# Substitutions in a nanobody against an ArsR-type protein

A glutamate projects from a helix of the target, with hydrophobic residues and a basic arginine and lysine for neighbours. This patch, on an HTH ArsR-type domain-containing protein from Cyanobacteriota, was the site of a nanobody design. All structures and outcomes here were predicted by a model, and none was tested experimentally.

Target sequence: MSLIPTPSATNSHLIAAGFHALSDPIRIGVLELLRKQEQCVCDLCDALGVSQSKLSFHLKTLKEARLVNARHEGRWIYYSLNLPQFSILEAYLAEYSRLGQISPARCCDNFS

Starting nanobody: DVQLVESGGGLVQPGGSLRLSCAASGFVSSIEQQGWFRQAPGKEREFIGAILVRIGFAFYAVSVKGRFTISRDNSKNTLYLQMNSLRPEDTAVYYCAARVFSPRLGRLEKYWGQGTLVTVSS

Folding the sequences together gives this model.
Amino acid sequence: MSLIPTPSATNSHLIAAGFHALSDPIRIGVLELLRKQEQCVCDLCDALGVSQSKLSFHLKTLKEARLVNARHEGRWIYYSLNLPQFSILEAYLAEYSRLGQISPARCCDNFS
Amino acid sequence: DVQLVESGGGLVQPGGSLRLSCAASGFVSSIEQQGWFRQAPGKEREFIGAILVRIGFAFYAVSVKGRFTISRDNSKNTLYLQMNSLRPEDTAVYYCAARVFSPRLGRLEKYWGQGTLVTVSS
Repeated sequence: MSLIPTPSATNSHLIAAGFHALSDPIRIGVLELLRKQEQCVCDLCDALGVSQSKLSFHLKTLKEARLVNARHEGRWIYYSLNLPQFSILEAYLAEYSRLGQISPARCCDNFS
Repeated sequence: DVQLVESGGGLVQPGGSLRLSCAASGFVSSIEQQGWFRQAPGKEREFIGAILVRIGFAFYAVSVKGRFTISRDNSKNTLYLQMNSLRPEDTAVYYCAARVFSPRLGRLEKYWGQGTLVTVSS
């Protein structure tokens, strides 16, 4: 077992950011549109019926959670899925599904 | 290739309802998204709403939210637009659109129907 501190503090921040980012229908819509191909901001706006300013806020949330990457080509910004981050969130959830039995709680006892 | 045919347009009084249909044919298995747009005389085409076919999520423009509902019959590859509480400002040609992924081109392609006229007038 390594004695080096794990990156769990960084991972827990990214895990929380990931589930926060996934909790919005517009952001889910962005991710769905990116399943097959990277998309520029204007195409995402057209597909979801939202303004660029509103979409920029959502894309920032996704990027900070590392669920998407941005690629600049000239004046265009293209977004794509960052699949490794999805694997991290999946592995986190899988830890819960592998729990066997949850111990029952007991009330706190006093001297009586 | 995908072909889209709209139907159901017509004349309706303010406060009335209409249901538009958009039948898709051709290479329909690769449709990722279908949606509705409208264009009033002298105005630019306006997004109305769309549905993400895989998960069934629908998104709407603010101008129609609460009054219009999009649904899709996946077995018939038919998109619907239920329009309630119609106003004269809803008068436009309504277009169906689809975004279709082409594996050969590696990109999404957009297809349009010919449109159906909706007139809201007393």

Residues are numbered sequentially along each chain, not by an antibody scheme. Initially, the nanobody's CDR2 lay along the target helix spanning Pro25 to Arg35, while CDR1 and CDR3 reached the following loop and the target's Ala47. Each mutant was built from, and compared with, the best design so far, called the reference.

## Arginine 54 to glycine

Changing arginine 54 to glycine made the nanobody far less likely to bind, by the model. This CDR2 arginine had formed a salt bridge with the target's Glu32 and rested against its Arg35 despite their like charges. The mutant could not be placed reliably on the target, plausibly because glycine offered neither charge nor reach.

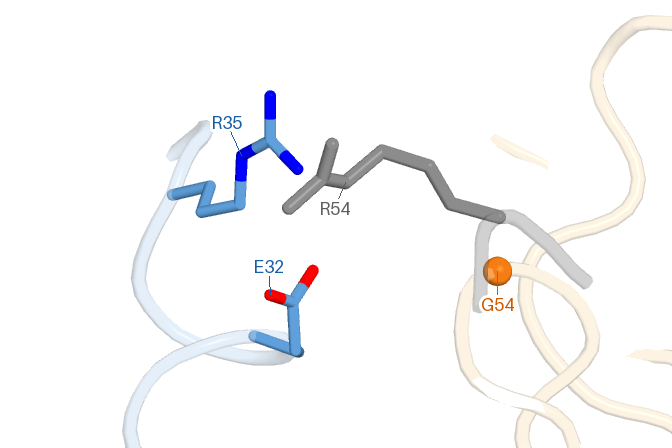
Arginine 54 to glycine, with the old side chain in gray, the new residue in orange and the target's Glu32 and Arg35 in blue. Dashes in these pictures mark polar contacts in a single prediction; the description keeps to bonds found in a majority of the models.

## Isoleucine 55 to glutamate

The substitution of isoleucine 55 to glutamate left predicted binding far less likely. The isoleucine, also in CDR2, had lain against the target's Glu32, and the mutant yielded no dependable structure of the complex. A carboxylate here probably exchanged nonpolar packing for repulsion between acids.

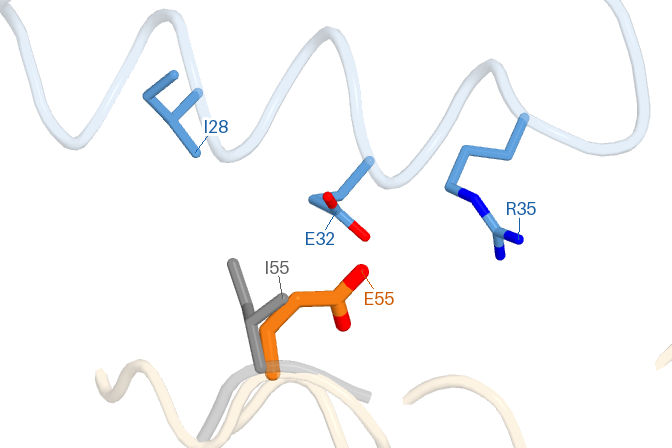
Isoleucine 55 to glutamate, superimposed on the reference pose beside the target's Ile28, Glu32 and Arg35.

## Glutamine 33 to serine

With glutamine 33 changed to serine, the model judged binding more likely, and this mutant became the reference. The CDR1 glutamine had touched the target's Ala47 and hydrogen-bonded to its backbone, whereas serine made no lasting contact. These losses do not explain the gain, though a smaller side chain may have eased crowding.

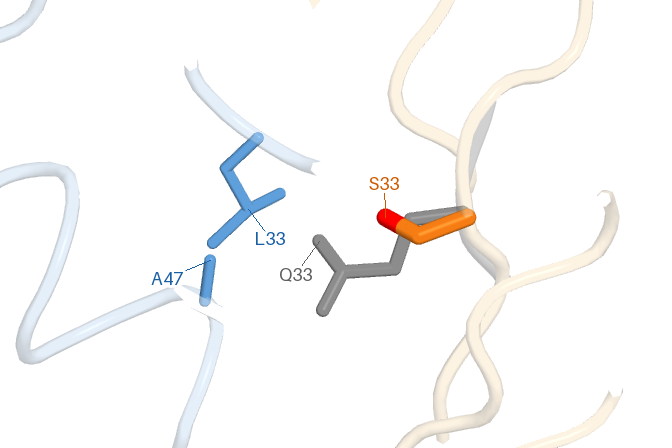
Glutamine 33 to serine, with the target's Leu33 and Ala47.

## Glycine 106 to isoleucine

Changing glycine 106 to isoleucine left the modelled likelihood of binding about the same, and glycine was retained. This CDR3 position went from grazing the target's Gln37 to forming a backbone hydrogen bond with it. The added hydrophobic side chain apparently found nothing to fill.

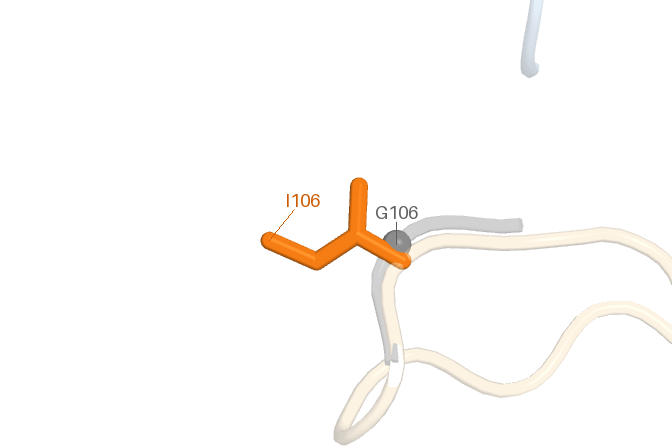
Glycine 106 to isoleucine, with no target residue near enough to be drawn.

## Phenylalanine 57 to leucine

The mutant carrying phenylalanine 57 to leucine was more likely to bind, by the model, and replaced the reference. Both side chains reached from CDR2 to the target's Pro25 and Ile28, so the contacts alone did not account for the difference. Leucine may have fitted this aliphatic patch better than a flat ring.

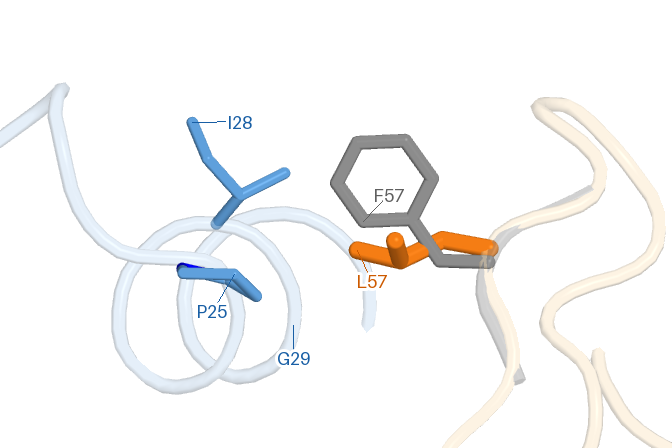
Phenylalanine 57 to leucine, with the target's Pro25, Ile28 and Gly29.

## Glutamate 32 to alanine

Converting the nanobody's glutamate 32 to alanine made predicted binding neither more nor less likely, and the substitution was not kept. A salt bridge from CDR1 to the target's Lys36 gave way to a glancing contact with its Leu33.

CDR3 also changed partners. Arg99 hydrogen-bonded to the backbone of the target's Asp46 instead of to Gln39, Ser102 replaced Leu108 in bonding to the target's Gln37, and Phe101 met the target's Leu33. Either the salt bridge contributed little or these adjustments compensated.

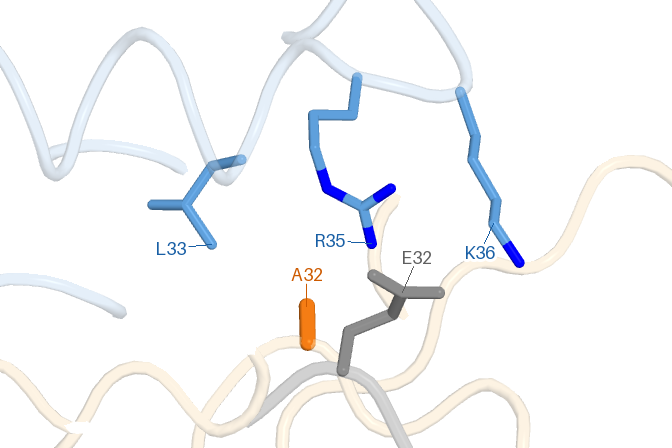
Nanobody glutamate 32 to alanine, with the target's Leu33, Arg35 and Lys36.

## Isoleucine 55 to leucine

By the model, binding was about as likely after changing isoleucine 55 to leucine, so the reference stood. Leucine leaned on the target's Glu32 just as isoleucine had. Set beside the glutamate mutant, this suggested that nonpolar character mattered more than the pattern of branching.

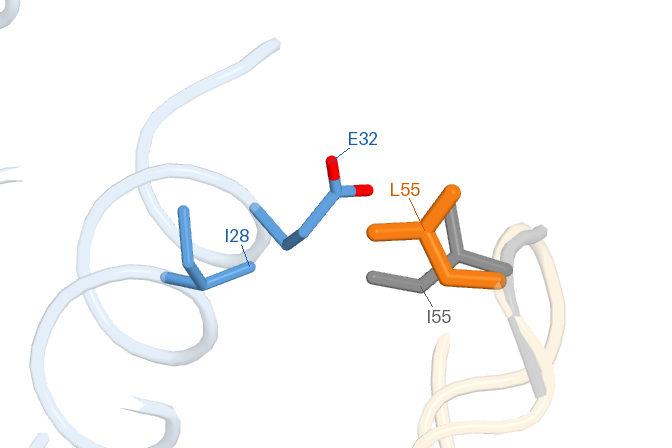
Isoleucine 55 to leucine, with the target's Ile28 and Glu32.

## Leucine 52 to phenylalanine

Changing leucine 52 to phenylalanine gave a nanobody predicted to be less likely to bind. The ring preserved this CDR2 position's contacts with the target's Gly29, Glu32 and Leu33 and also reached Leu48, but the nanobody's Arg99 lost its hydrogen bond to the target's Gln39. Extra bulk against the helix may have disturbed the fit elsewhere.

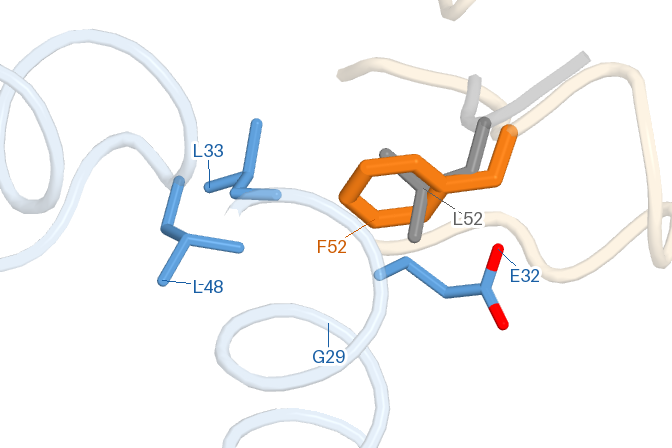
Leucine 52 to phenylalanine, with the target's Gly29, Glu32, Leu33 and Leu48.

## Arginine 54 to aspartate

The substitution of arginine 54 to aspartate made binding far less likely in the model. Aspartate lost the salt bridge to the target's Glu32 and only brushed its Arg35. The nanobody's own Glu32 left the target's Lys36 for Leu33, and at the target's Gln37, packing by Phe101 replaced the backbone hydrogen bond from Leu108. Together with the glycine mutant, this implied a need for a long, positive side chain.

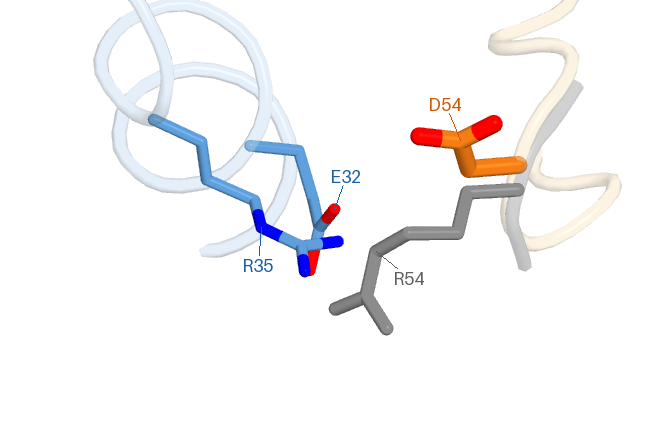
Arginine 54 to aspartate, with the target's Glu32 and Arg35.

## Glutamate 32 to asparagine, isoleucine 55 to arginine and arginine 107 to threonine

A nanobody combining glutamate 32 to asparagine, isoleucine 55 to arginine and arginine 107 to threonine was far less likely to bind, by the model. The original residues had, respectively, paired with the target's Lys36, pressed against its Glu32 and skimmed its Gln37. No trustworthy pose emerged for the mutant. Charge at position 55 was a reasonable suspect, given the earlier glutamate result, but the substitutions could not be separated.

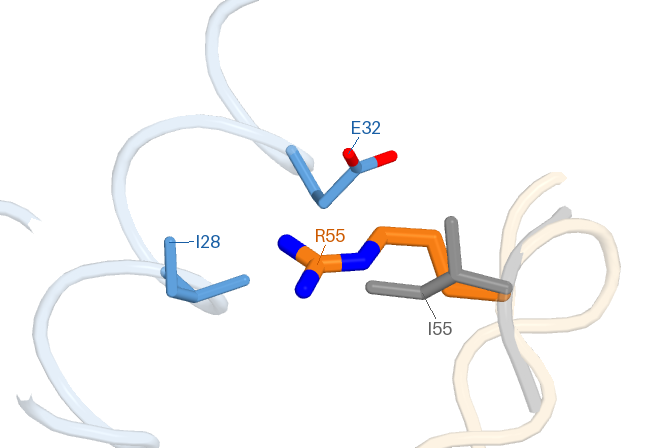
Isoleucine 55 to arginine, superimposed on the reference pose beside the target's Ile28 and Glu32.

## Phenylalanine 101 to tryptophan

Changing phenylalanine 101 to tryptophan left the predicted chance of binding essentially unchanged, and the reference was retained. The larger CDR3 ring stayed against the target's Lys36 and extended to Gln37, while the nanobody's Leu108 lost its backbone hydrogen bond to that glutamine. Gain and loss may have cancelled.

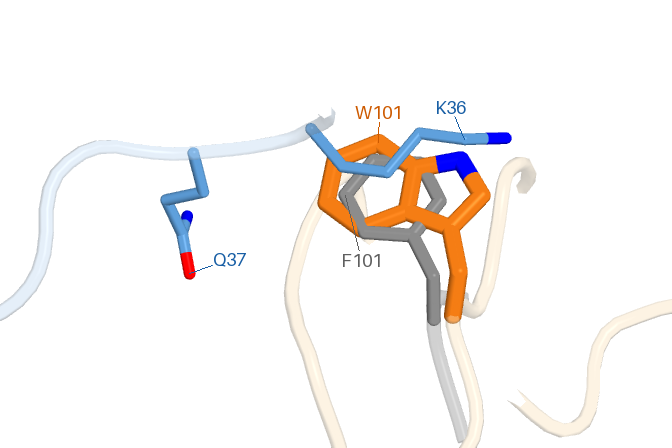
Phenylalanine 101 to tryptophan, with the target's Lys36 and Gln37.

## Phenylalanine 101 to tyrosine

With phenylalanine 101 changed to tyrosine, the model found binding about equally likely, and the mutant was set aside. Tyrosine still lay against the target's Lys36, and the nanobody's Leu108 gained contact with the target's Gln39. Each aromatic ring seemed able to cover the lysine's hydrocarbon stem.

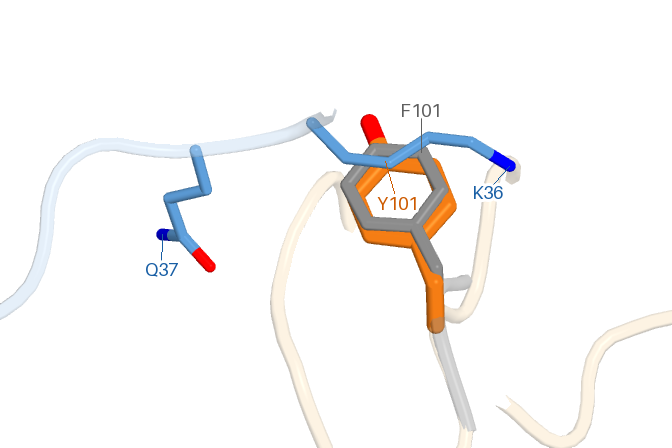
Phenylalanine 101 to tyrosine, with the target's Lys36 and Gln37.

## Alanine 58 to leucine, phenylalanine 101 to tryptophan and leucine 108 to isoleucine

Together, alanine 58 to leucine, phenylalanine 101 to tryptophan and leucine 108 to isoleucine made predicted binding more likely, and all three entered the reference. Position 58 in CDR2 had no stable target contact before or after. Trp101 kept the packing against the target's Lys36, and Ile108 the backbone hydrogen bond to its Gln37, while the nanobody's Glu32 lost its salt bridge to that lysine. The contacts left the gain unexplained, and no single substitution could be credited, although tryptophan alone had been neutral.

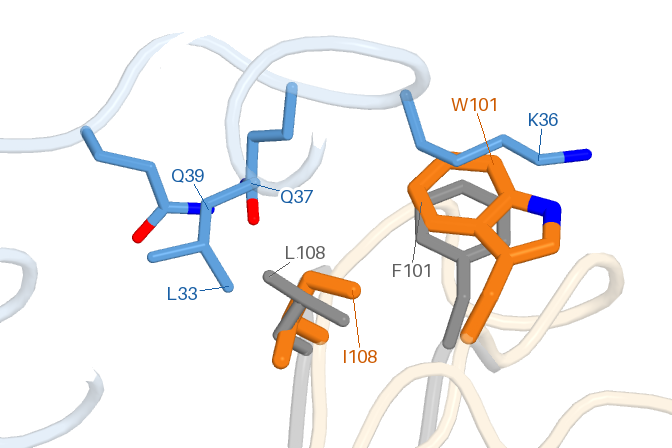
Leucine 108 to isoleucine and phenylalanine 101 to tryptophan, with the target's Leu33, Lys36, Gln37 and Gln39.

## Isoleucine 55 to leucine, phenylalanine 59 to isoleucine and lysine 110 to glutamine

The combination of isoleucine 55 to leucine, phenylalanine 59 to isoleucine and lysine 110 to glutamine was less likely to bind, by the model. Leu55 maintained contact with the target's Glu32. Phe59 in CDR2 had spanned the target's Pro25, Ile26, Gly29 and Leu48, but isoleucine reached only Ile26 and Leu48. In CDR3, glutamine gave up the salt bridge between Lys110 and the target's Asp46. Since Leu55 had been tolerated earlier, either loss, or both, could have been responsible.

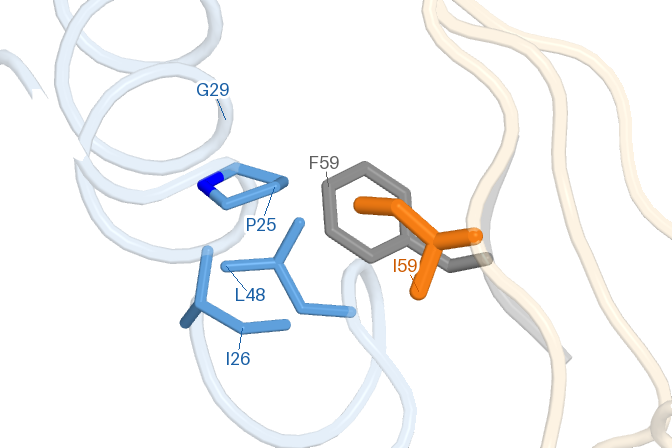
Phenylalanine 59 to isoleucine, with the target's Pro25, Ile26, Gly29 and Leu48.

## Leucine 52 to valine

Changing leucine 52 to valine left modelled binding about as likely as before, and leucine stayed. Valine held the contact with the target's Glu32 but no longer reached Gly29. This position appeared to accept a smaller side chain more readily than a larger one.

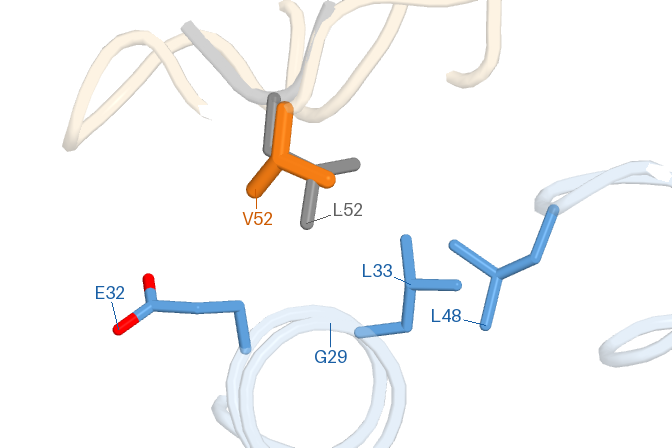
Leucine 52 to valine, with the target's Gly29, Glu32, Leu33 and Leu48.

## Lysine 110 to histidine

The substitution of lysine 110 to histidine made no clear difference to the predicted likelihood of binding and was not adopted. The salt bridge to the target's Asp46 disappeared, while the nanobody's Trp101 gained contact with the target's Gln37. The bridge thus seemed dispensable, which pointed indirectly to position 59 in the preceding triple mutant.

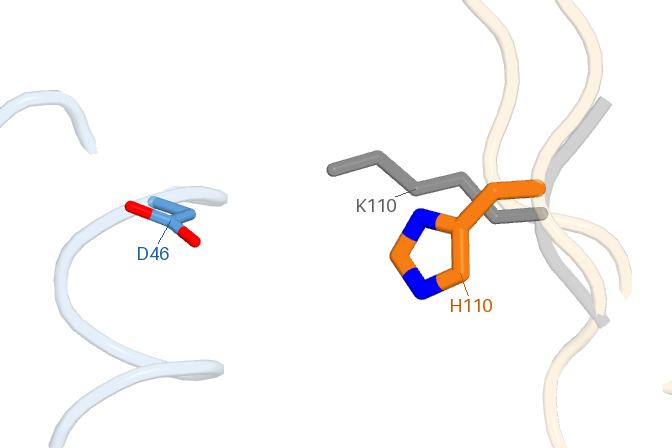
Lysine 110 to histidine, with the target's Asp46.

## The resulting design

The best design carried glutamine 33 to serine, phenylalanine 57 to leucine, alanine 58 to leucine, phenylalanine 101 to tryptophan and leucine 108 to isoleucine. By the model, it was far more likely to bind than the starting nanobody, and its interface was confidently predicted.

Final nanobody: DVQLVESGGGLVQPGGSLRLSCAASGFVSSIESQGWFRQAPGKEREFIGAILVRIGLLFYAVSVKGRFTISRDNSKNTLYLQMNSLRPEDTAVYYCAARVWSPRLGRIEKYWGQGTLVTVSS

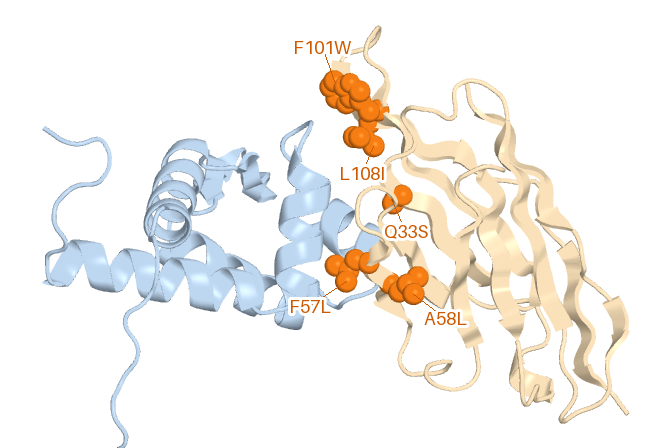
The final complex, with the target in pale blue, the nanobody in pale orange and side chains that differ from the start as orange spheres.

## What the predictions favored

The predictions favored an interface carried by CDR2, with arginine at 54 to pair with the target's Glu32 and isoleucine or leucine at 55 beside it. They preferred leucine or valine at 52, leucine over phenylalanine at 57 and, less certainly, phenylalanine at 59. In CDR1, serine was preferred to glutamine at 33.

Around this core, any of the three aromatic residues tried at 101 served against the target's Lys36, and position 108 hydrogen-bonded to its Gln37 through the backbone. Framework Phe47 covered the target's Leu48 and Gly49, and the nanobody's Arg99 bonded to the target's Gln39, though neither was varied. Salt bridges from nanobody positions 32 and 110 appeared optional. The changes to avoid, by the model, were losing Arg54, placing a bulky ring at 52, and introducing an acid, or possibly any charge, at 55.